User: What surface of the target does this binder cover?

Reply: It covers a mostly helical face of a HEAT repeat domain-containing protein from a Lachnospiraceae bacterium. The binder is a nanobody, numbered sequentially rather than by an antibody scheme. All structures and binding effects here are computed, not measured.

User: These are the sequences.

Target: MNLSKDLFLRYFSNKITQNELYVSIGVNDIEFEHFLLTELIHAYKQEDAEMIEYLIFTIFLAEEKLNIASFLDILNKLILCRWHKKHEDIALLLQKIRISESVEYLYKAVFLKPAYLEWDDNYAFEKKCIHAIAKCGNQEAVDKLKLLATNKNKIIRLCAEQQLQKVQNSIYL

Starting binder: DVQLVESGGGLVQPGGSLRLSCAASESIRSIFLIAWYRQGPGEQRELVAVIYQSGFTRYADSVKGRFTISRDNAKNMVYLLMSNLRPEDTAVYYCNRDTSGPWGQGTQVTVSS

The two are predicted to dock like this:
């Protein structure tokens, strides 16, 4: 186990505080954000699903100290990777970021069908992607929602129709 | 593997300006981030500024409002424009990318009256 994983395991298990984590890695808030981002990029390149899990959880735990828009580019890549199990959490983060560059990635993610989610009859991941697209609220988001509103799957189609209506009502208001 | 070479350092008076360059051997378009770091005499290397693939930027508090990071994907260049320089900005400046890799030689910036 490398030092980074052991450190995060202790943090997750409440064996060290966030301040103790900062002291251990010798960083302030922006350096901590930069550290998390570089570790996430490294885990992406190594296809390290375990480290993705730790790092995504850490982003939620420390969200108030982070500018989560800094994670936009790596999260857009990760949501299309089939080898980890954090797709729903990444969709939620992208919804909070609300930057339109994610729309194409979120649209593709609706069709990804990761193996660990194939049994989900509620399509929770796909719904989260559709909600995140709608939050971007731009013309590309409207166009993608229109395409999804013609989807053969009733749950996806209904979710897209509802979100499209919300986005279009907001534009006219 | 992308190699990054720093240049543009020099001696400058307090309040002066300087532009550092980070030249990449290959395309930087797909690189998630490139950052500038600095290391002063007897100090640890510290983060100065970051530019992301999307063009978004982040700055250390000590340089906000004085430094501007930018990238030119067509020329495979990243720049650090330093304005209103202070003696405490004296350091060797390094650029590096989103992965663990060897540090370059850096470029010396000296702010001296």
């Amino acid at each position: 186990m490398n030092l980074s994983k052991d450190l995060f395991l202790r943090y997750f298990s409440n064996k060290i505080t966030q301040n103790e984590l900062y002291v251990s890695i010798g960083v302030n808030d922006i350096e901590f954000e930069h550290f998390l981002l570089t570790e996430l990029i490294h885990a992406y390149k190594q296809e390290d699903a375990e480290m993705i899990e730790y790092l995504i959880f850490t982003i939620f735990l420390a969200e108030e100290k982070l500018n989560i828009a800094s994670f936009l580019d790596i999260l857009n890549k990760l949501i299309l990777c089939r080898w980890h199990k954090k797709h729903e959490d990444i969709a939620l983060l992208l919804q909070k970021i609300r930057i339109s560059e994610s729309v194409e990635y979120l649209y593709k993610a609706v069709f990804l069908k990761p193996a660990y989610l194939e049994w989900d009859d509620n399509y929770a991941f796909e719904k989260k992607c559709i909600h995140a697209i709608a939050k971007c609220g731009n013309q590309e988001a409207v166009d993608k929602l229109k395409l999804l509103a013609t989807n053969k799957n009733k749950i996806i189609r209904l979710c897209a129709e509802q979100q499209l209506q919300k986005v279009q009502n907001s534009i006219y208001l | 593997d992308v190699q990054l070479v720093e240049s543009g350092g020099g001696l400058v008076q307090p309040g002066g300006s300087l532009r550092l360059s980070c030249a990449a051997s290959e395309s930087i378009r797909s690189i998630f981030l490139i950052a500038w770091y600095r290391q002063g005499p007897g100090e640890q290397r510290e983060l100065v500024a970051v530019i992301y693939q999307s063009g978004f930027t982040r700055y250390a508090d000590s340089v906000k409002g004085r430094f501007t990071i930018s990238r030119d994907n067509a020329k495979n260049m990243v720049y650090l424009l330093m304005s209103n320089l202070r003696p405490e900005d004296t350091a060797v400046y390094y650029c590096n990318r989103d992965t663990s890799g060897p540090w370059g030689q850096g470029t010396q910036v000296t702010v001296s009256s």

The binder's F32, in CDR1, packs against target I41, Y44, D73, I74 and K77. I need a design at least as good as the start. Does F32→T clear that bar?

Reply: No, it is predicted to fall far short, with no reliable binding pose. Threonine is probably too small and polar for this largely hydrophobic patch.

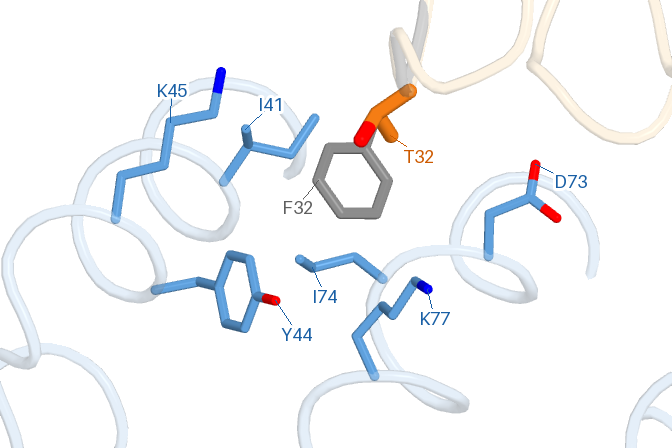
F32→T on the earlier pose near target I41, Y44 and I74, with the old side chain gray, the new one orange and target residues blue. In every panel, a dashed line is a polar contact in that particular model; only those that persist from model to model count as bonds in the text.

User: Besides F32, the binder has F56 in CDR2 against target N67, A69 and S70, and D98 in CDR3 against I41, salt-bridged to K45. Does F32→Y + F56→I + D98→G damage the interface?

Reply: Yes, predicted binding suffers badly, and no convincing pose emerges. Losing the salt bridge may matter, but the substitutions cannot be judged separately.

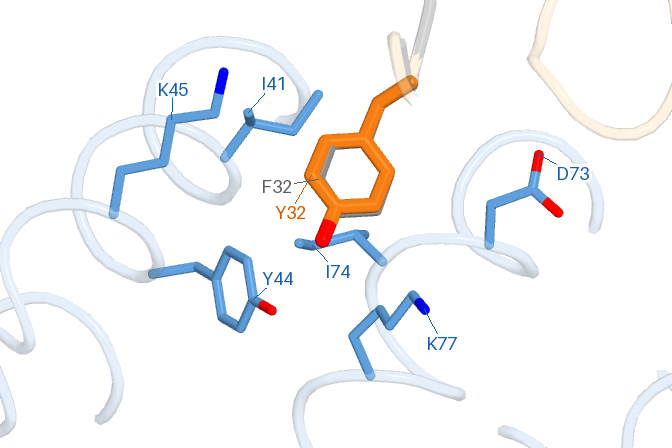
F32→Y on the earlier pose, near target I41, Y44 and K77.

User: Binder A35 grazes target H34, and V50 packs against it. Assume A35→S + V50→S + F56→N were introduced. Is binding predicted to drop?

Reply: Yes, steeply, and the pose becomes uncertain. Each substitution makes a nonpolar side chain polar, so together they may weaken the packing.

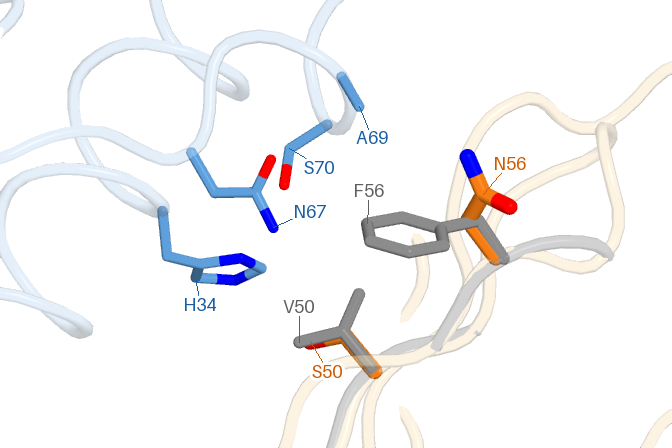
V50→S and F56→N on the earlier pose, near target H34, N67, A69 and S70.

User: The binder's Y52, in CDR2, rests on target L37 and S70. Would Y52→H outcompete the start?

Reply: No, it is predicted to lose heavily, without a dependable pose. Histidine's ring may fit this spot poorly.

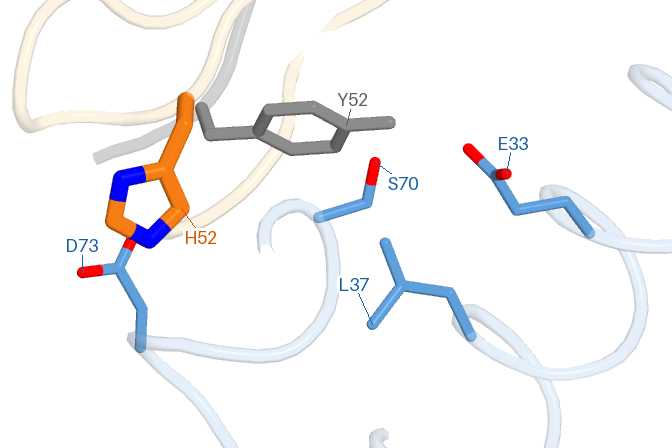
Y52→H on the earlier pose, near target L37, S70 and D73.

User: Binder Q53 packs against target D73 and hydrogen-bonds to it through the backbone. Summarise the consequence of F32→L + Y52→T + Q53→M.

Reply: Enhanced predicted binding, making this the best design so far. L32 and M53 keep their predecessors' contacts, while T52 trades packing for a hydrogen bond to target D73. That bond may help, though no substitution can take the credit alone.

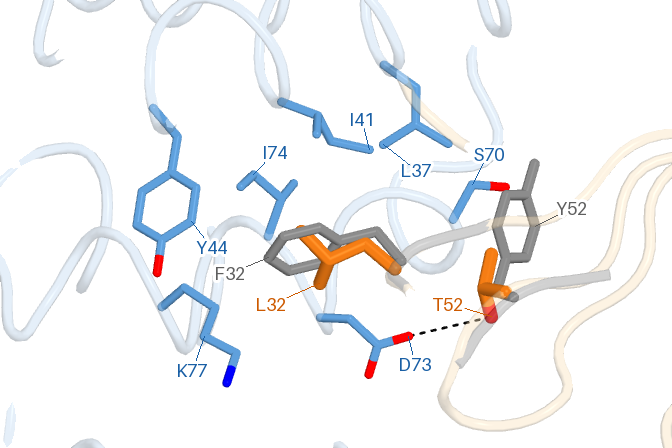
F32→L and Y52→T, near target L37, I41, Y44 and D73.

User: In that design, binder S54 hydrogen-bonds to target D73 through both backbone and side chain. Does S54→N at least match it?

Reply: No, it is predicted to be far weaker. N54 keeps the backbone bond, touches target L72 and bonds to E101, but the side-chain bond to D73 goes, as does binder R58's packing on target N67. Serine's short hydroxyl seems better placed.

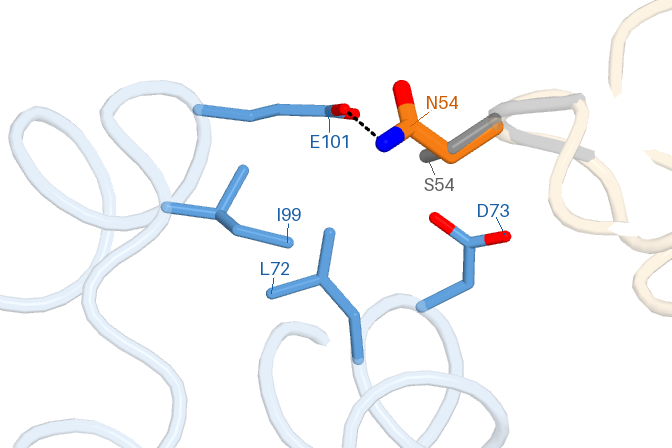
S54→N, near target L72, D73 and E101.

User: The binder's T99, in CDR3, now only brushes target T38. Does T99→G harm the interface?

Reply: No, predicted binding improves, and the substitution is kept. G99 skims target T38 and H42, while binder F56 shifts from target I99 onto N67 and S70. Glycine may let the binder settle differently, but its own contacts explain little.

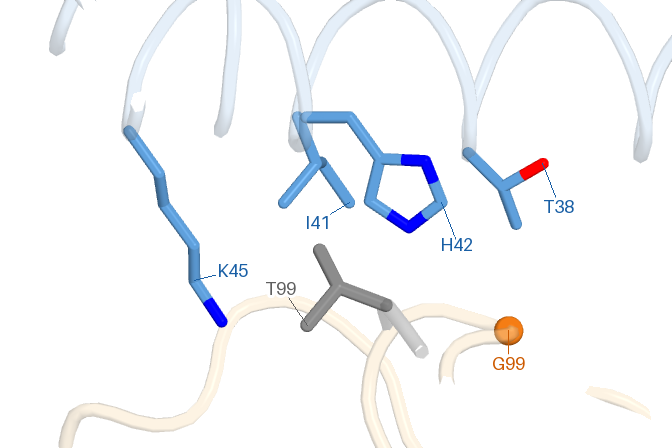
T99→G, near target T38 and H42.

User: Binder D98 packs on target I41, makes a backbone hydrogen bond to H42 and pairs with K45. With D98→K, is binding predicted to drop?

Reply: Yes, sharply, leaving no credible pose. The reversed charge probably turns attraction to target K45 into repulsion.

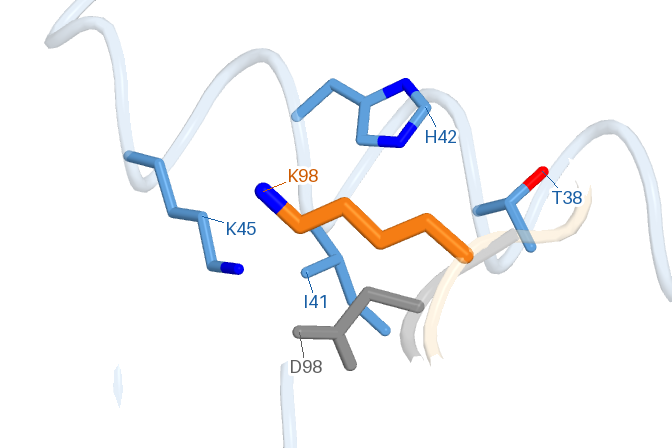
D98→K on the earlier pose, near target I41, H42 and K45.

User: Binder F56 lies against target N67, A69 and S70. Would F56→I alone outcompete the best design so far?

Reply: Yes, it is predicted to, and it carries forward. I56 packs against target A69 and L72, where a compact aliphatic side chain may fit better. Its earlier appearance in a poor combination said little about its own effect.

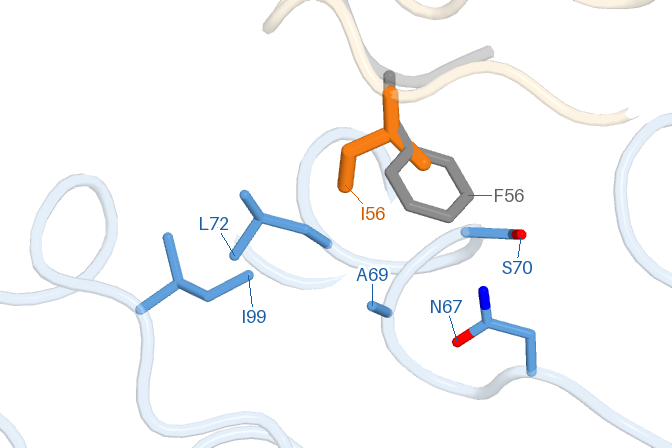
F56→I, near target N67, A69, S70 and L72.

User: The binder's R97, in CDR3, sits near target K45, another positive charge. What is the consequence of R97→I?

Reply: Reduced predicted binding. I97 makes no lasting contact with the target. Removing a like charge might seem helpful, so the contacts do not explain this; arginine may support the loop's shape.

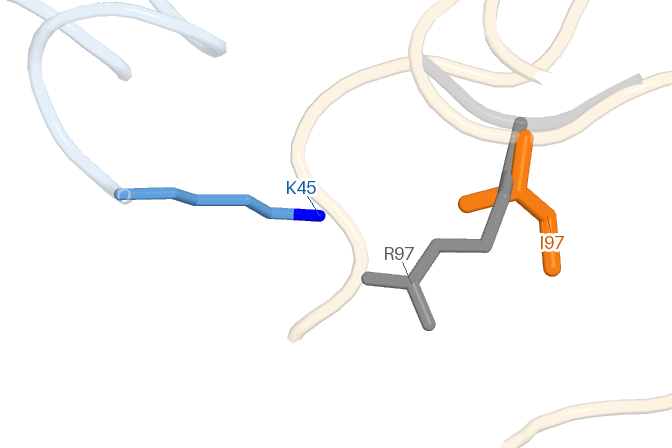
R97→I, near target K45.

User: Binder M53 packs on target D73 and bonds to it through the backbone. Is M53→N at least as good as the best design so far?

Reply: No, it is predicted to trail by a wide margin. N53 keeps those contacts, but binder L32 loses target I74 and binder L33 loses target H34. The shorter side chain may indirectly alter how CDR1 sits.

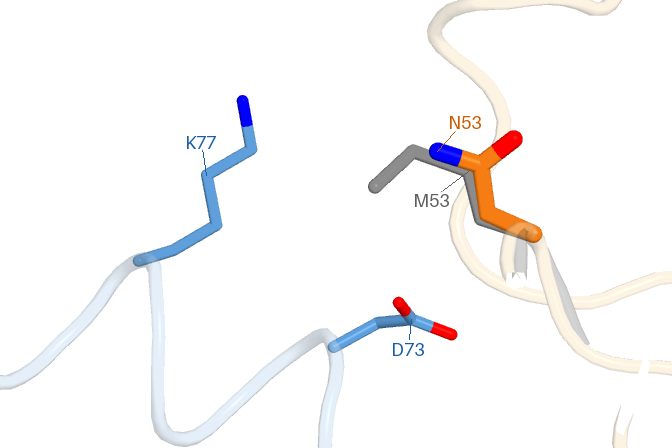
M53→N, near target D73 and K77.

User: Binder T52 hydrogen-bonds to target D73. Does T52→H damage the interface?

Reply: Yes, modelled binding suffers greatly, with no trustworthy pose. Histidine has now fared badly in place of both tyrosine and threonine, suggesting a problem of shape or chemistry beyond size.

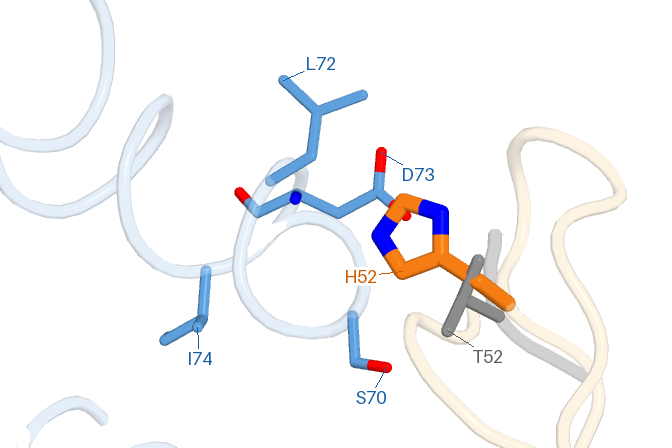
T52→H on the earlier pose, near target S70 and D73.

User: Binder A35 grazes target H34, S54 bonds to D73, and Y59 brushes I30. Assume A35→T + S54→Y + Y59→N. Is binding predicted to fall?

Reply: Yes, a long way, and no pose is convincing. Tyrosine may crowd target D73, although the other substitutions could contribute.

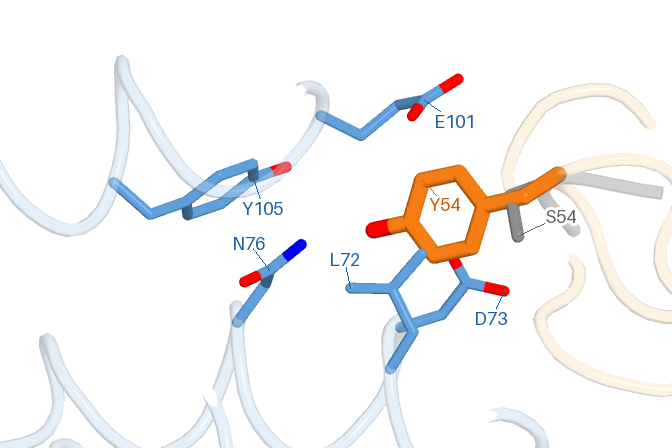
S54→Y on the earlier pose, near target L72, D73 and E101.

User: Would Y59→H, changing only the binder residue that brushes target I30, outcompete the best design so far?

Reply: Plausibly not; the predictions are about even, so Y59 stays. H59 touches target I30 just as lightly, suggesting a peripheral position.

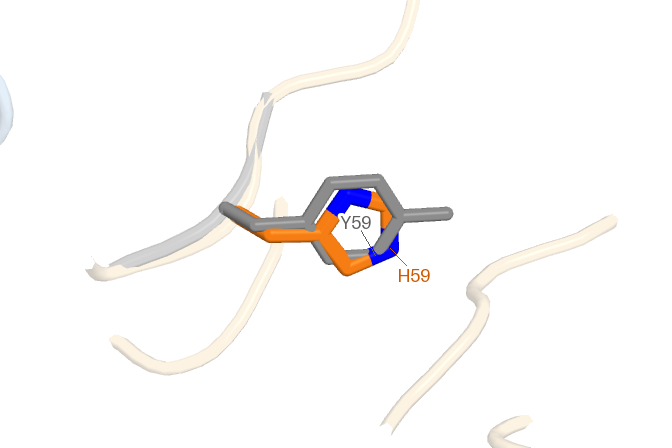
Y59→H, with no target residue close enough to be drawn.

User: The binder's L33, in CDR1, packs against target H34, L37 and I41. Summarise the effect of L33→M.

Reply: Essentially unaltered predicted binding, so L33 stays. Methionine reaches the same residues, probably because it is similarly sized and hydrophobic.

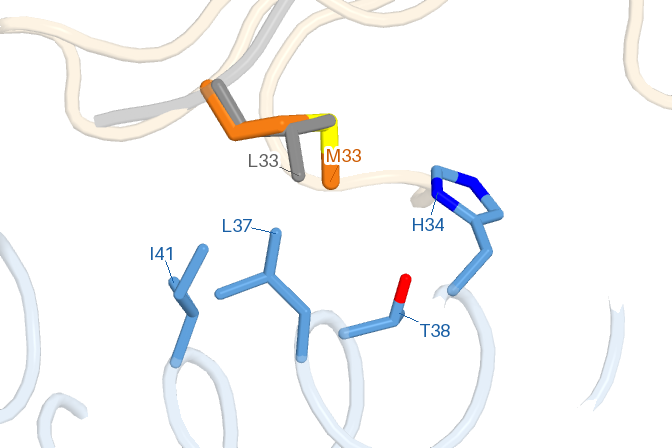
L33→M, near target H34, L37 and I41.

User: Binder A35 is only just in reach of target H34. Does A35→L measure up to the best design so far?

Reply: No, it is predicted to fall well short. L35 packs on target H34, but binder L33 loses that contact. The added bulk seems to displace useful packing.

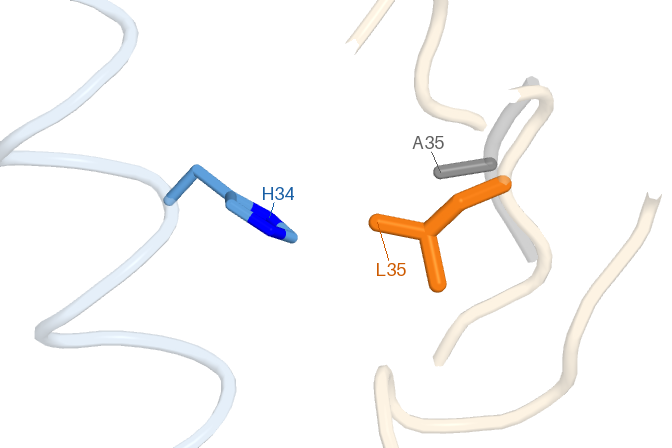
A35→L, near target H34.

User: Binder L32 covers target I41, Y44, D73, I74 and K77, L33 covers H34, L37 and I41, and S54 bonds to D73. Does L32→F + L33→M + S54→G hurt the interface?

Reply: Yes, predicted binding is much worse. F32 keeps the same partners and M33 adds target T38, but G54 retains only the backbone bond to D73, and binder I56 loses target L72. Since L33→M alone was neutral, suspicion falls on the other substitutions, especially the lost hydroxyl.

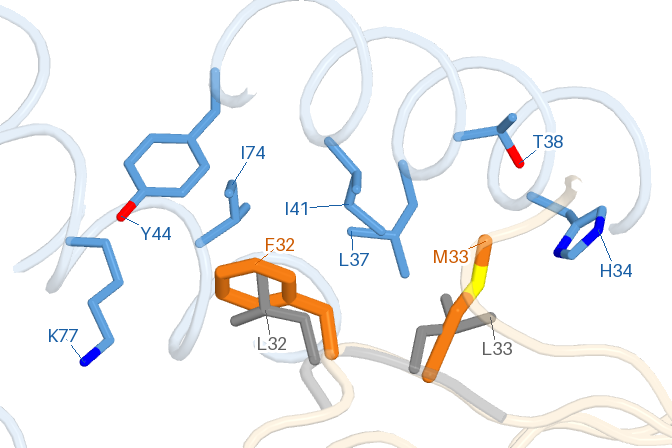
L32→F and L33→M, near target L37, T38, I41 and Y44.

User: Which design is best overall?

Reply: The one carrying F32→L + Y52→T + Q53→M + F56→I + T99→G. It is predicted to bind far better than the start, with a confidently modelled interface.

Final binder: DVQLVESGGGLVQPGGSLRLSCAASESIRSILLIAWYRQGPGEQRELVAVITMSGITRYADSVKGRFTISRDNAKNMVYLLMSNLRPEDTAVYYCNRDGSGPWGQGTQVTVSS

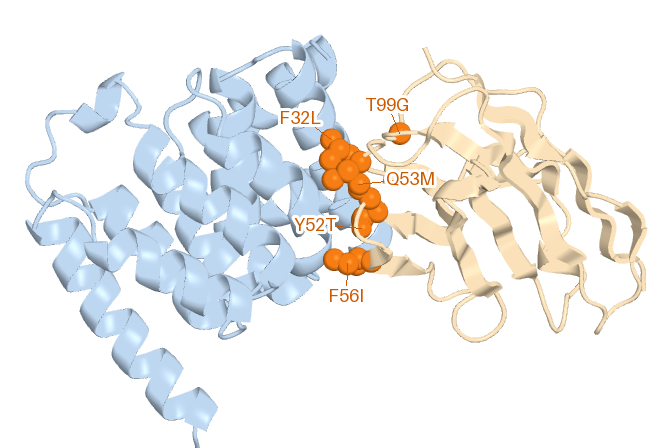
The final complex, with the target pale blue, the binder pale orange and side chains that differ from the start as orange spheres.

User: What does this target want from a binder?

Reply: The predictions favor hydrophobic cover for target H34, L37, I41, Y44 and I74, from leucine at binder position 32 and leucine or methionine at 33. They favor hydrogen bonds to target D73 from binder T52, S54 and the backbone of M53, with I56 against target A69 and L72. In CDR3, they favor acidic D98 opposite target K45, flanked by R97 and G99. The binder's Y37 and L47 also meet target H34, and its R58 pairs with target E33, though these were never varied.

In the binder, the predictions argue against threonine at 32, bulk at 35, histidine at 52, asparagine at 53, replacing serine at 54, isoleucine at 97 and a positive charge at 98.